The binder covered a mostly helical surface of a MarR family DNA-binding transcriptional regulator from Aurantimonadaceae. Along this surface, small and nonpolar side chains lay among negatively charged glutamates. The binder was a 93-residue minibinder that faced it with two helices. All of the complexes described here were computer models, so every binding outcome is a prediction and not a measurement.

Target sequence: MSSSAQQPNISAAASPQSRAFVPSLVNIMKSGRALITLRLAEIGLHSGQDHLLVALDPNGAPQLVSQLAEATGVRASTTSKMLDRLELKGLVTRRSDGPDRRHTMVSLTPEGIALRAEVETLWENVEAYIMRGCADGEEEDVRHAASRLDALMTERLRRLR

Starting binder sequence: NPGRRALAKQLQIFQDFIEEVEAEVKEDPSLAEKMIKRLERLYKRIVRFFKRLRRNSGDEELKEKIKKSIEKLKKDFEQAKEKLKKLGKEGSQ

A model of the two together, with the target as the first chain:
């Protein structure tokens, strides 16, 4: 009892079989979030709060909630709910210029600034962990590929609207 | 070095917050107790972060620097706490 199919190169780490492009993207997204989520729990954050915190100005300068939602690619209603939770924790404050909610400004509190910086360290540690498997020069290729994928996919999403 | 940058960043954030809190209490001394509690919470969070950073490091020089930074953080917190208490008492007259 054995597979009769021709086998690709079975040299282990050097030349594994490549996956199709789209399934690989799905796995990368799942794996990346899993690696981050384990560490977020240690600092009391839920999935997605890291992205929102890092999108806020690191020095606490006010930003429009609408701009924040656009930058994170998250619906405004979801962004508002996440900001509610962060505000209850004392990590952000909101301020409106009049009755128009479109002009609500949000900024990090000092506690939020500290936690944002901690999240940046967390992200750097995840990157370092992933890159341990790279050969010389491979790190730069991986970063470039990730940057290109981000740009390509972001542009295609923009064109759908 | 990422660990050294993280250490320096958190120490700066704490110093900035001390200055902000001291200014607020000088303007409104009744806030002293509330601001001391906020400062203490941030202090404890940063200490927890430094302890995790030290535990996960294999760099003995970095571990020693983290230990000294925890000691400095404690000293700065205690000095700020005493100053805020004094400002609160003077304002409550």

In the starting model, the binder's first helix ran along the target from E124, which formed a salt bridge with binder R5, to P110, which lay against binder F17. From the second helix, R38 and R52 paired with target E111 and E118. Each variant was made from the current lead and compared with it, beginning with this starting design.

The first variant changed I to F at position 13, and its predicted affinity fell sharply. On the first helix, I13 had packed against target I113 and A114, whereas the variant had no reliable bound arrangement. A rigid aromatic ring may have been too bulky to sit so close to the target helix.

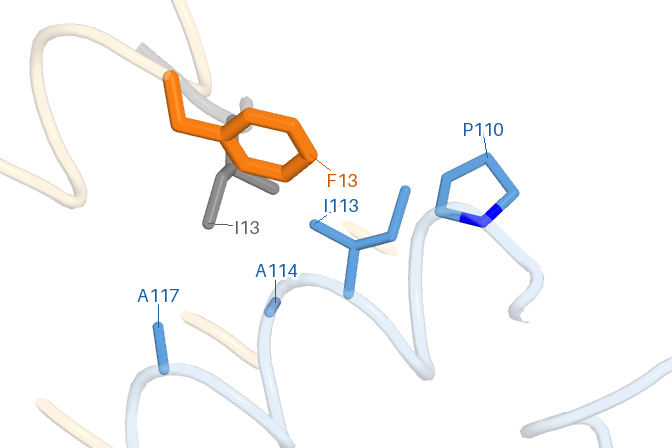
I to F at position 13 near target I113 and A114, with the old side chain gray, the new one orange and target residues blue. In every panel, a dashed line is a polar contact in that particular model; some don't hold up in repeat predictions, and the text doesn't count them.

Carrying F to V at position 17 and E to L at position 20, the binder was predicted to bind far more weakly than the current lead. F17 had rested on target P110, which binder E20 only grazed. Both replacements were nonpolar, a reasonable match for proline, yet the model could not place the binder with confidence. Neither mutation could be blamed individually.

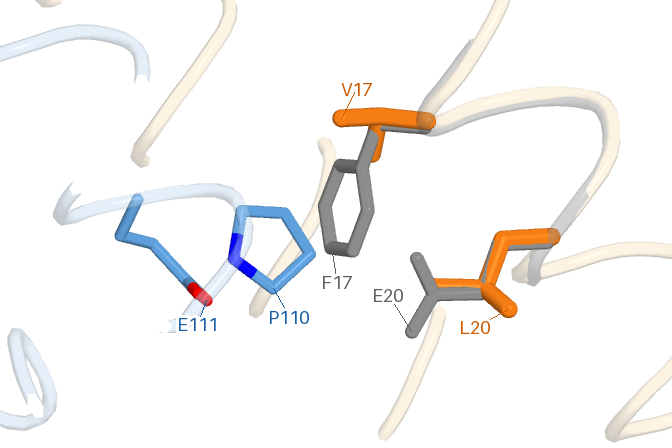
F to V at position 17 and E to L at position 20, overlaid on the lead's pose near target P110 and E111.

The pairing of I to V at position 13 with R to K at position 45 was strongly unfavorable in the model. Valine trimmed the side chain facing target I113 and A114, while lysine kept the positive charge at a second-helix site that had brushed target L115 and E118. No dependable complex emerged, and the old contacts did not explain so large a loss from such conservative mutations.

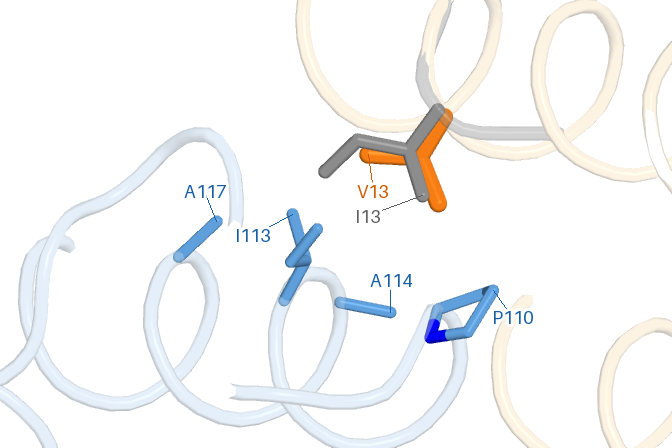
I to V at position 13, overlaid on the lead's pose beside target I113 and A114.

With I to A at position 13 and F to A at position 17, the binder was expected to bind about as readily as before. A13 still met target I113 and A114, and A17 still met P110. Binder D16 and E20 now packed on P110 and binder L42 on E111, while binder A6 lost target T121. The binder seemed to have shifted, compensating for the smaller side chains. The lead was kept.

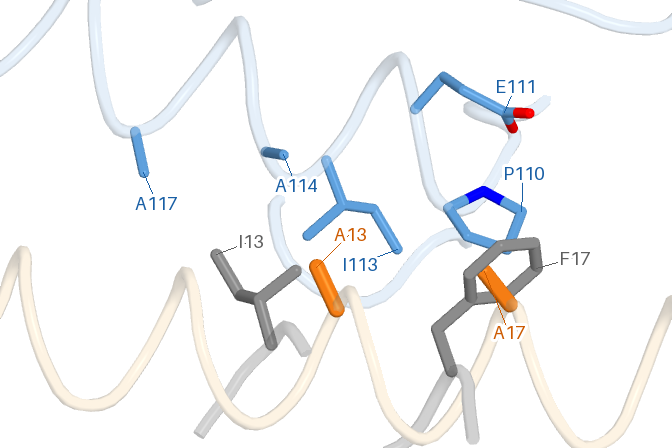
I to A at position 13 and F to A at position 17, with target P110, I113 and A114.

The next variant took F to L at position 17 and R to I at position 38, and its computed affinity dropped steeply. Leucine replaced the ring over target P110, and isoleucine removed the charge that had paired with target E111. The binder's placement became uncertain, and either mutation could have been responsible.

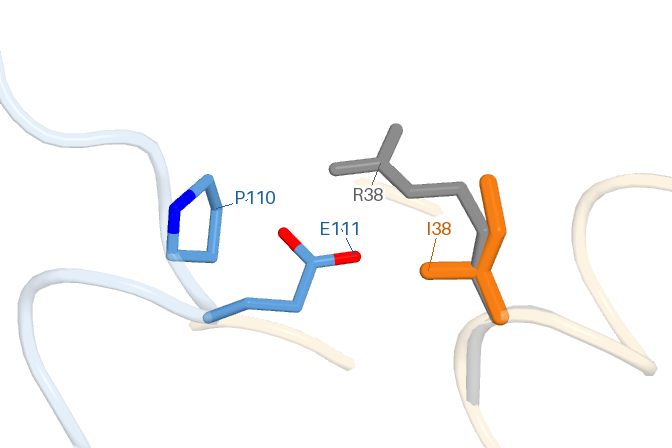
R to I at position 38, overlaid on the lead's pose near target P110 and E111.

Bearing I to R at position 13 and F to I at position 49, the binder was severely impaired in predicted binding. Arginine brought a long, charged side chain to the nonpolar patch at target I113 and A114. Isoleucine replaced a second-helix ring that had lain on target E118 and T121. No trustworthy pose resulted; a poor fit for arginine was plausible, but the pair left the cause open.

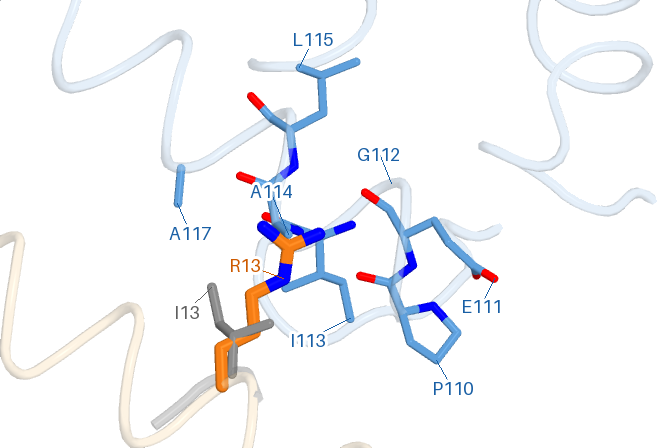
I to R at position 13, overlaid on the lead's pose beside target I113, A114 and A117.

For E to W at position 20 together with R to Y at position 52, the prediction was highly unfavorable. Tryptophan added bulk where the binder had only skimmed target P110, and tyrosine could not reproduce the salt bridge to target E118. The model found no convincing way to dock this variant.

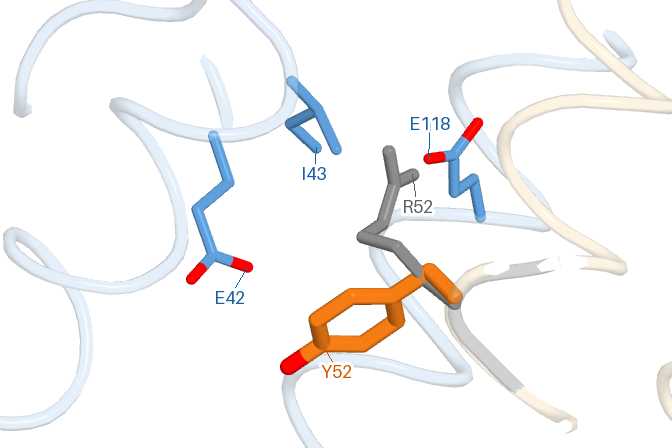
R to Y at position 52, overlaid on the lead's pose near target E42, I43 and E118.

Given Q to W at position 10, the binder was predicted to bind much less readily. Q10, on the first helix, had formed a hydrogen bond to the backbone of target A114, and the variant lacked a well-defined pose. A slender, flexible glutamine could reach that backbone in a way that a broad indole ring probably could not.

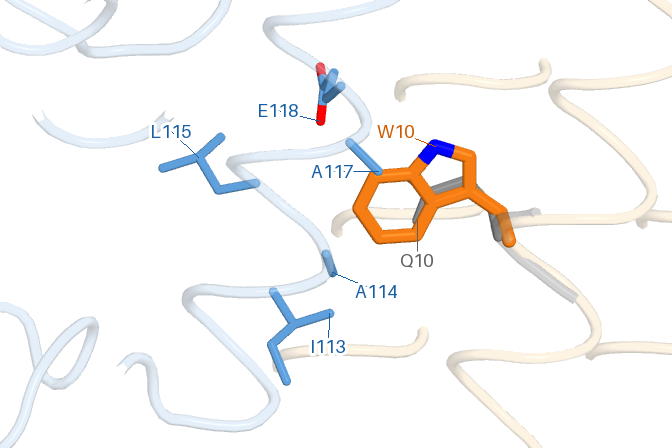
Q to W at position 10, overlaid on the lead's pose beside target A114, A117 and E118.

The binder was next modified by F to M at position 49, and its predicted affinity held steady. Where the ring had covered target E118 and T121, flexible methionine lay on A114, L115 and E118. Binder R52 gained packing against target I43, while binder R38 lost its salt bridge to E111. An aromatic ring thus appeared unnecessary at position 49, but with no clear gain the lead stayed unchanged.

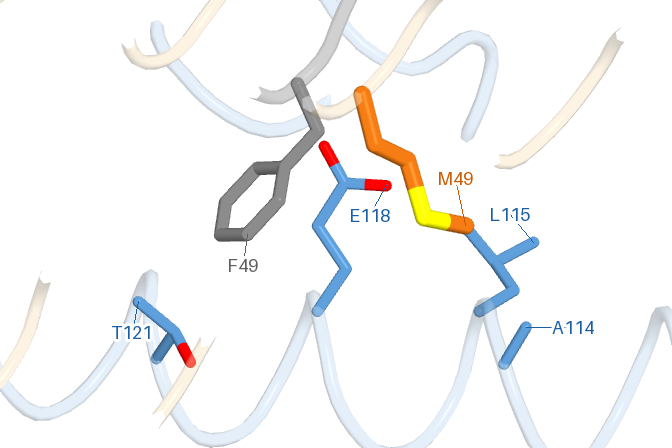
F to M at position 49, with target A114, L115, E118 and T121.

Carrying R to H at position 38, the binder fell far below the current lead in modeled binding. Histidine, shorter and mostly uncharged, was a poor substitute in the salt bridge to target E111, and no secure pose was found. However, the preceding variant had lost that bridge without penalty, so the bridge alone did not account for the result.

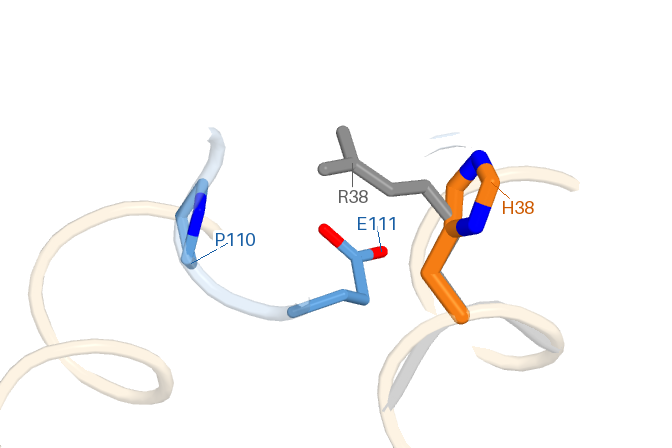
R to H at position 38, overlaid on the lead's pose near target P110 and E111.

R to G at position 52 was computed to be very unfavorable. It removed the side chain that had paired with target E118, and the binder no longer docked reliably. Glycine also tends to destabilize helices, which may have compounded the loss of charge.

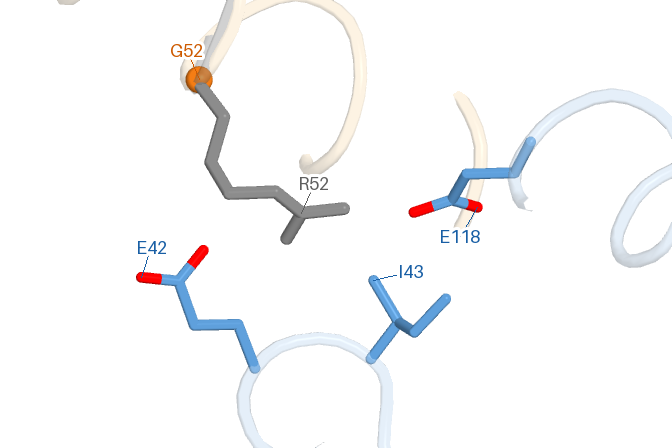
R to G at position 52, overlaid on the lead's pose near target E42, I43 and E118.

With A to I at position 6, the binder was expected to bind less readily. A6, early in the first helix, had packed against target T121, whereas the variant's position on the target was uncertain. The helices probably approached too closely here to admit a branched side chain.

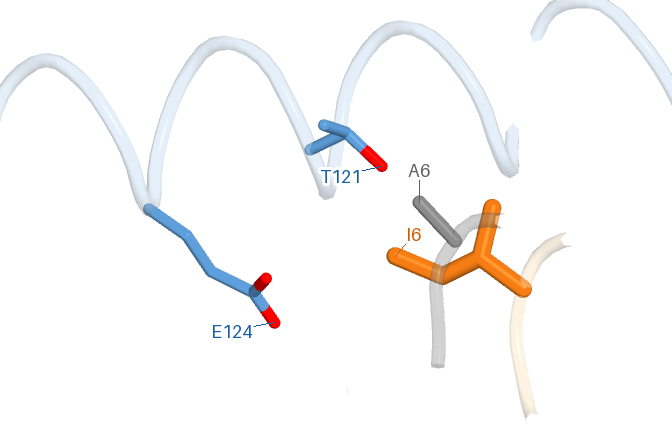
A to I at position 6, with target T121 and E124.

Another variant changed R to N at position 52, and predicted affinity fell. The short, neutral asparagine made no lasting contact with the target, where arginine had reached E118. Together with the glycine result, this suggested that the position needed length and positive charge.

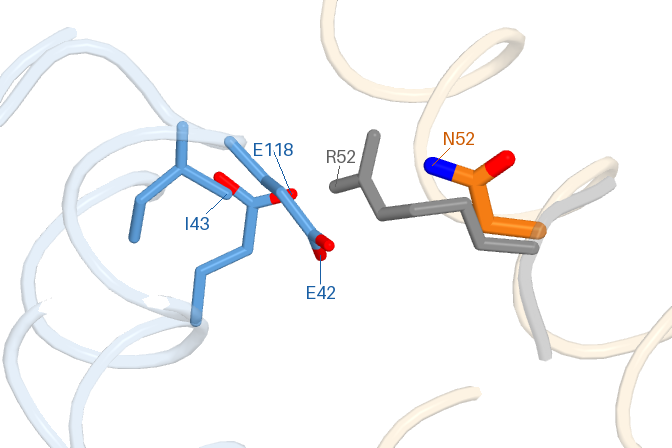
R to N at position 52, with target E42, I43 and E118.

Bearing K to V at position 9 and F to K at position 49, the binder was greatly weakened in predicted binding. K9, on the first helix, had laid its long side chain against target A117, and valine had less reach. Lysine at position 49 might have complemented target E118, but it also replaced a nonpolar packing surface. No credible pose remained to help separate these effects.

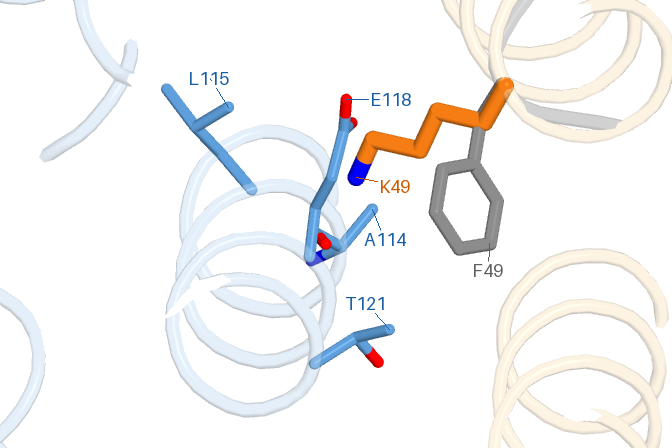
F to K at position 49, overlaid on the lead's pose beside target A114, E118 and T121.

Combining R to E at position 38 with R to S at position 52 was deeply unfavorable in the model. The arginines that had paired with target E111 and E118 were both gone, and a negative charge now occupied the site facing E111. The binder had no dependable placement, consistent with a poorer charge match to this acidic surface.

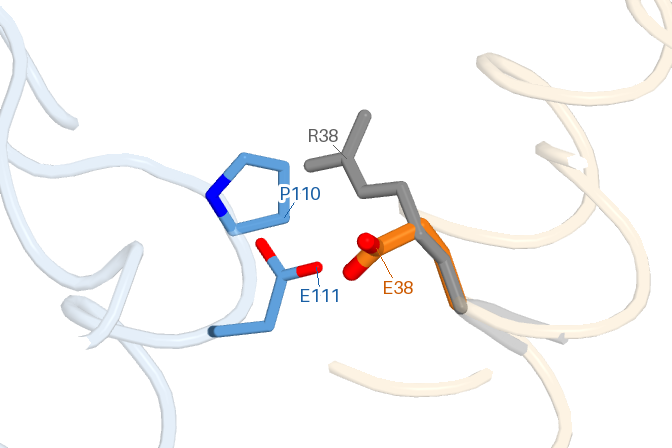
R to E at position 38, overlaid on the lead's pose near target P110 and E111.

With P to I at position 2, the binder was predicted to bind more readily. At the start of the first helix, proline had scarcely reached target E124, whereas isoleucine packed against both E124 and N125. Even polar residues offer carbon surfaces for packing, and covering them probably extended the edge of the interface. This variant became the current lead.

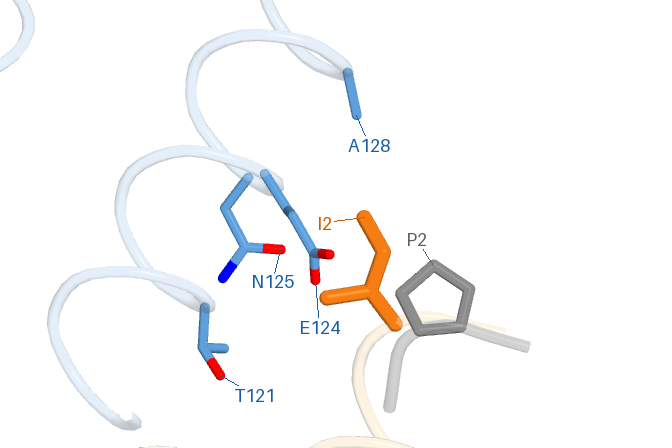
P to I at position 2, with target T121, E124, N125 and A128.

That lead was modified by Q to K at position 10 and F to W at position 17, and its computed affinity dropped sharply. Q10 had packed on target A114 and bonded to its backbone, and F17 had covered P110. The variant adopted a different pose: K10 hydrogen-bonded to the backbone of target E42, while W17 bonded to the backbone of target A41 and packed on A41 and H46. These contacts apparently did not make up for the old ones, and both mutations were dropped.

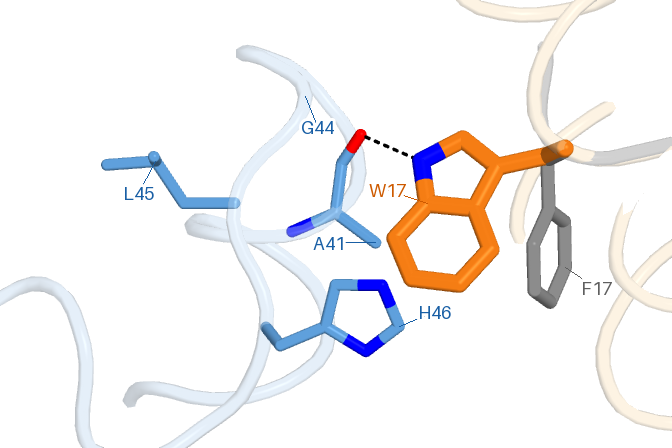
F to W at position 17 near target A41 and H46, with the lead overlaid on the variant's pose.

Carrying L to A at position 31 and F to I at position 49, the binder was greatly improved over the current lead in predicted binding. Position 31, on the second helix, had no persistent target contact before or after. I49 packed on target A114 and E118, where the ring had met E118 and T121. Binder R45 gained packing on E111 as binder R38 lost its bridge there. The second helix may have settled into a better fit, though neither mutation was tested alone. The earlier loss with I49 had come alongside R13, showing how much context could matter. Both mutations were kept.

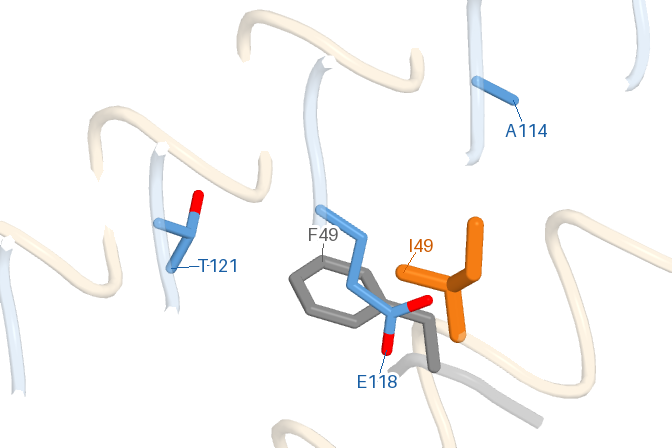
F to I at position 49, with target A114, E118 and T121.

This variant was the best overall, with a confidently modeled interface and far stronger predicted binding than the starting design. It combined P to I at position 2, L to A at position 31 and F to I at position 49.

Final binder sequence: NIGRRALAKQLQIFQDFIEEVEAEVKEDPSAAEKMIKRLERLYKRIVRIFKRLRRNSGDEELKEKIKKSIEKLKKDFEQAKEKLKKLGKEGSQ

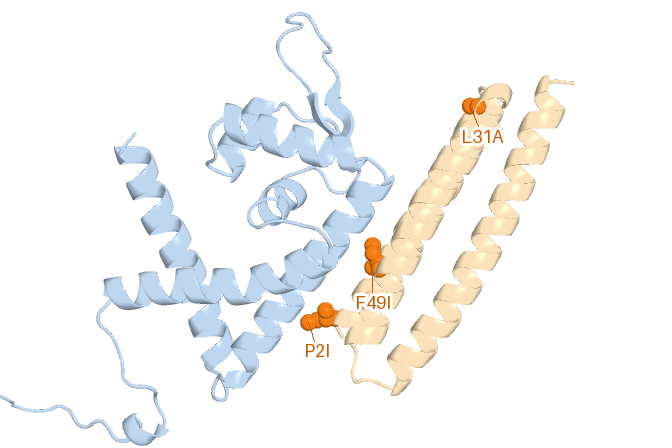
The whole final complex, with the target pale blue, the binder pale orange and side chains that differ from the start as orange spheres.

For this target, the predictions favored close packing along the helix from P110 to N125, supported by arginines facing its glutamates. On the binder's first helix, that meant nonpolar I2 against target E124 and N125, small A6 against T121, and Q10 bonding to the backbone of A114. Nonpolar I13 and F17 covered target I113 and P110, although alanines at both sites together were tolerated. On the second helix, L42 packed on target P110 and R45 on E111, while aliphatic I49, accompanied by A31, covered A114 and E118.

Binder R5, R41 and R52 formed salt bridges to target E124, E111 and E118, respectively, with R52 also packing on target I43. The predictions argued against added bulk at binder positions 6, 10 and 13, and against replacing R52. They also favored keeping R38, for reasons its contacts did not reveal.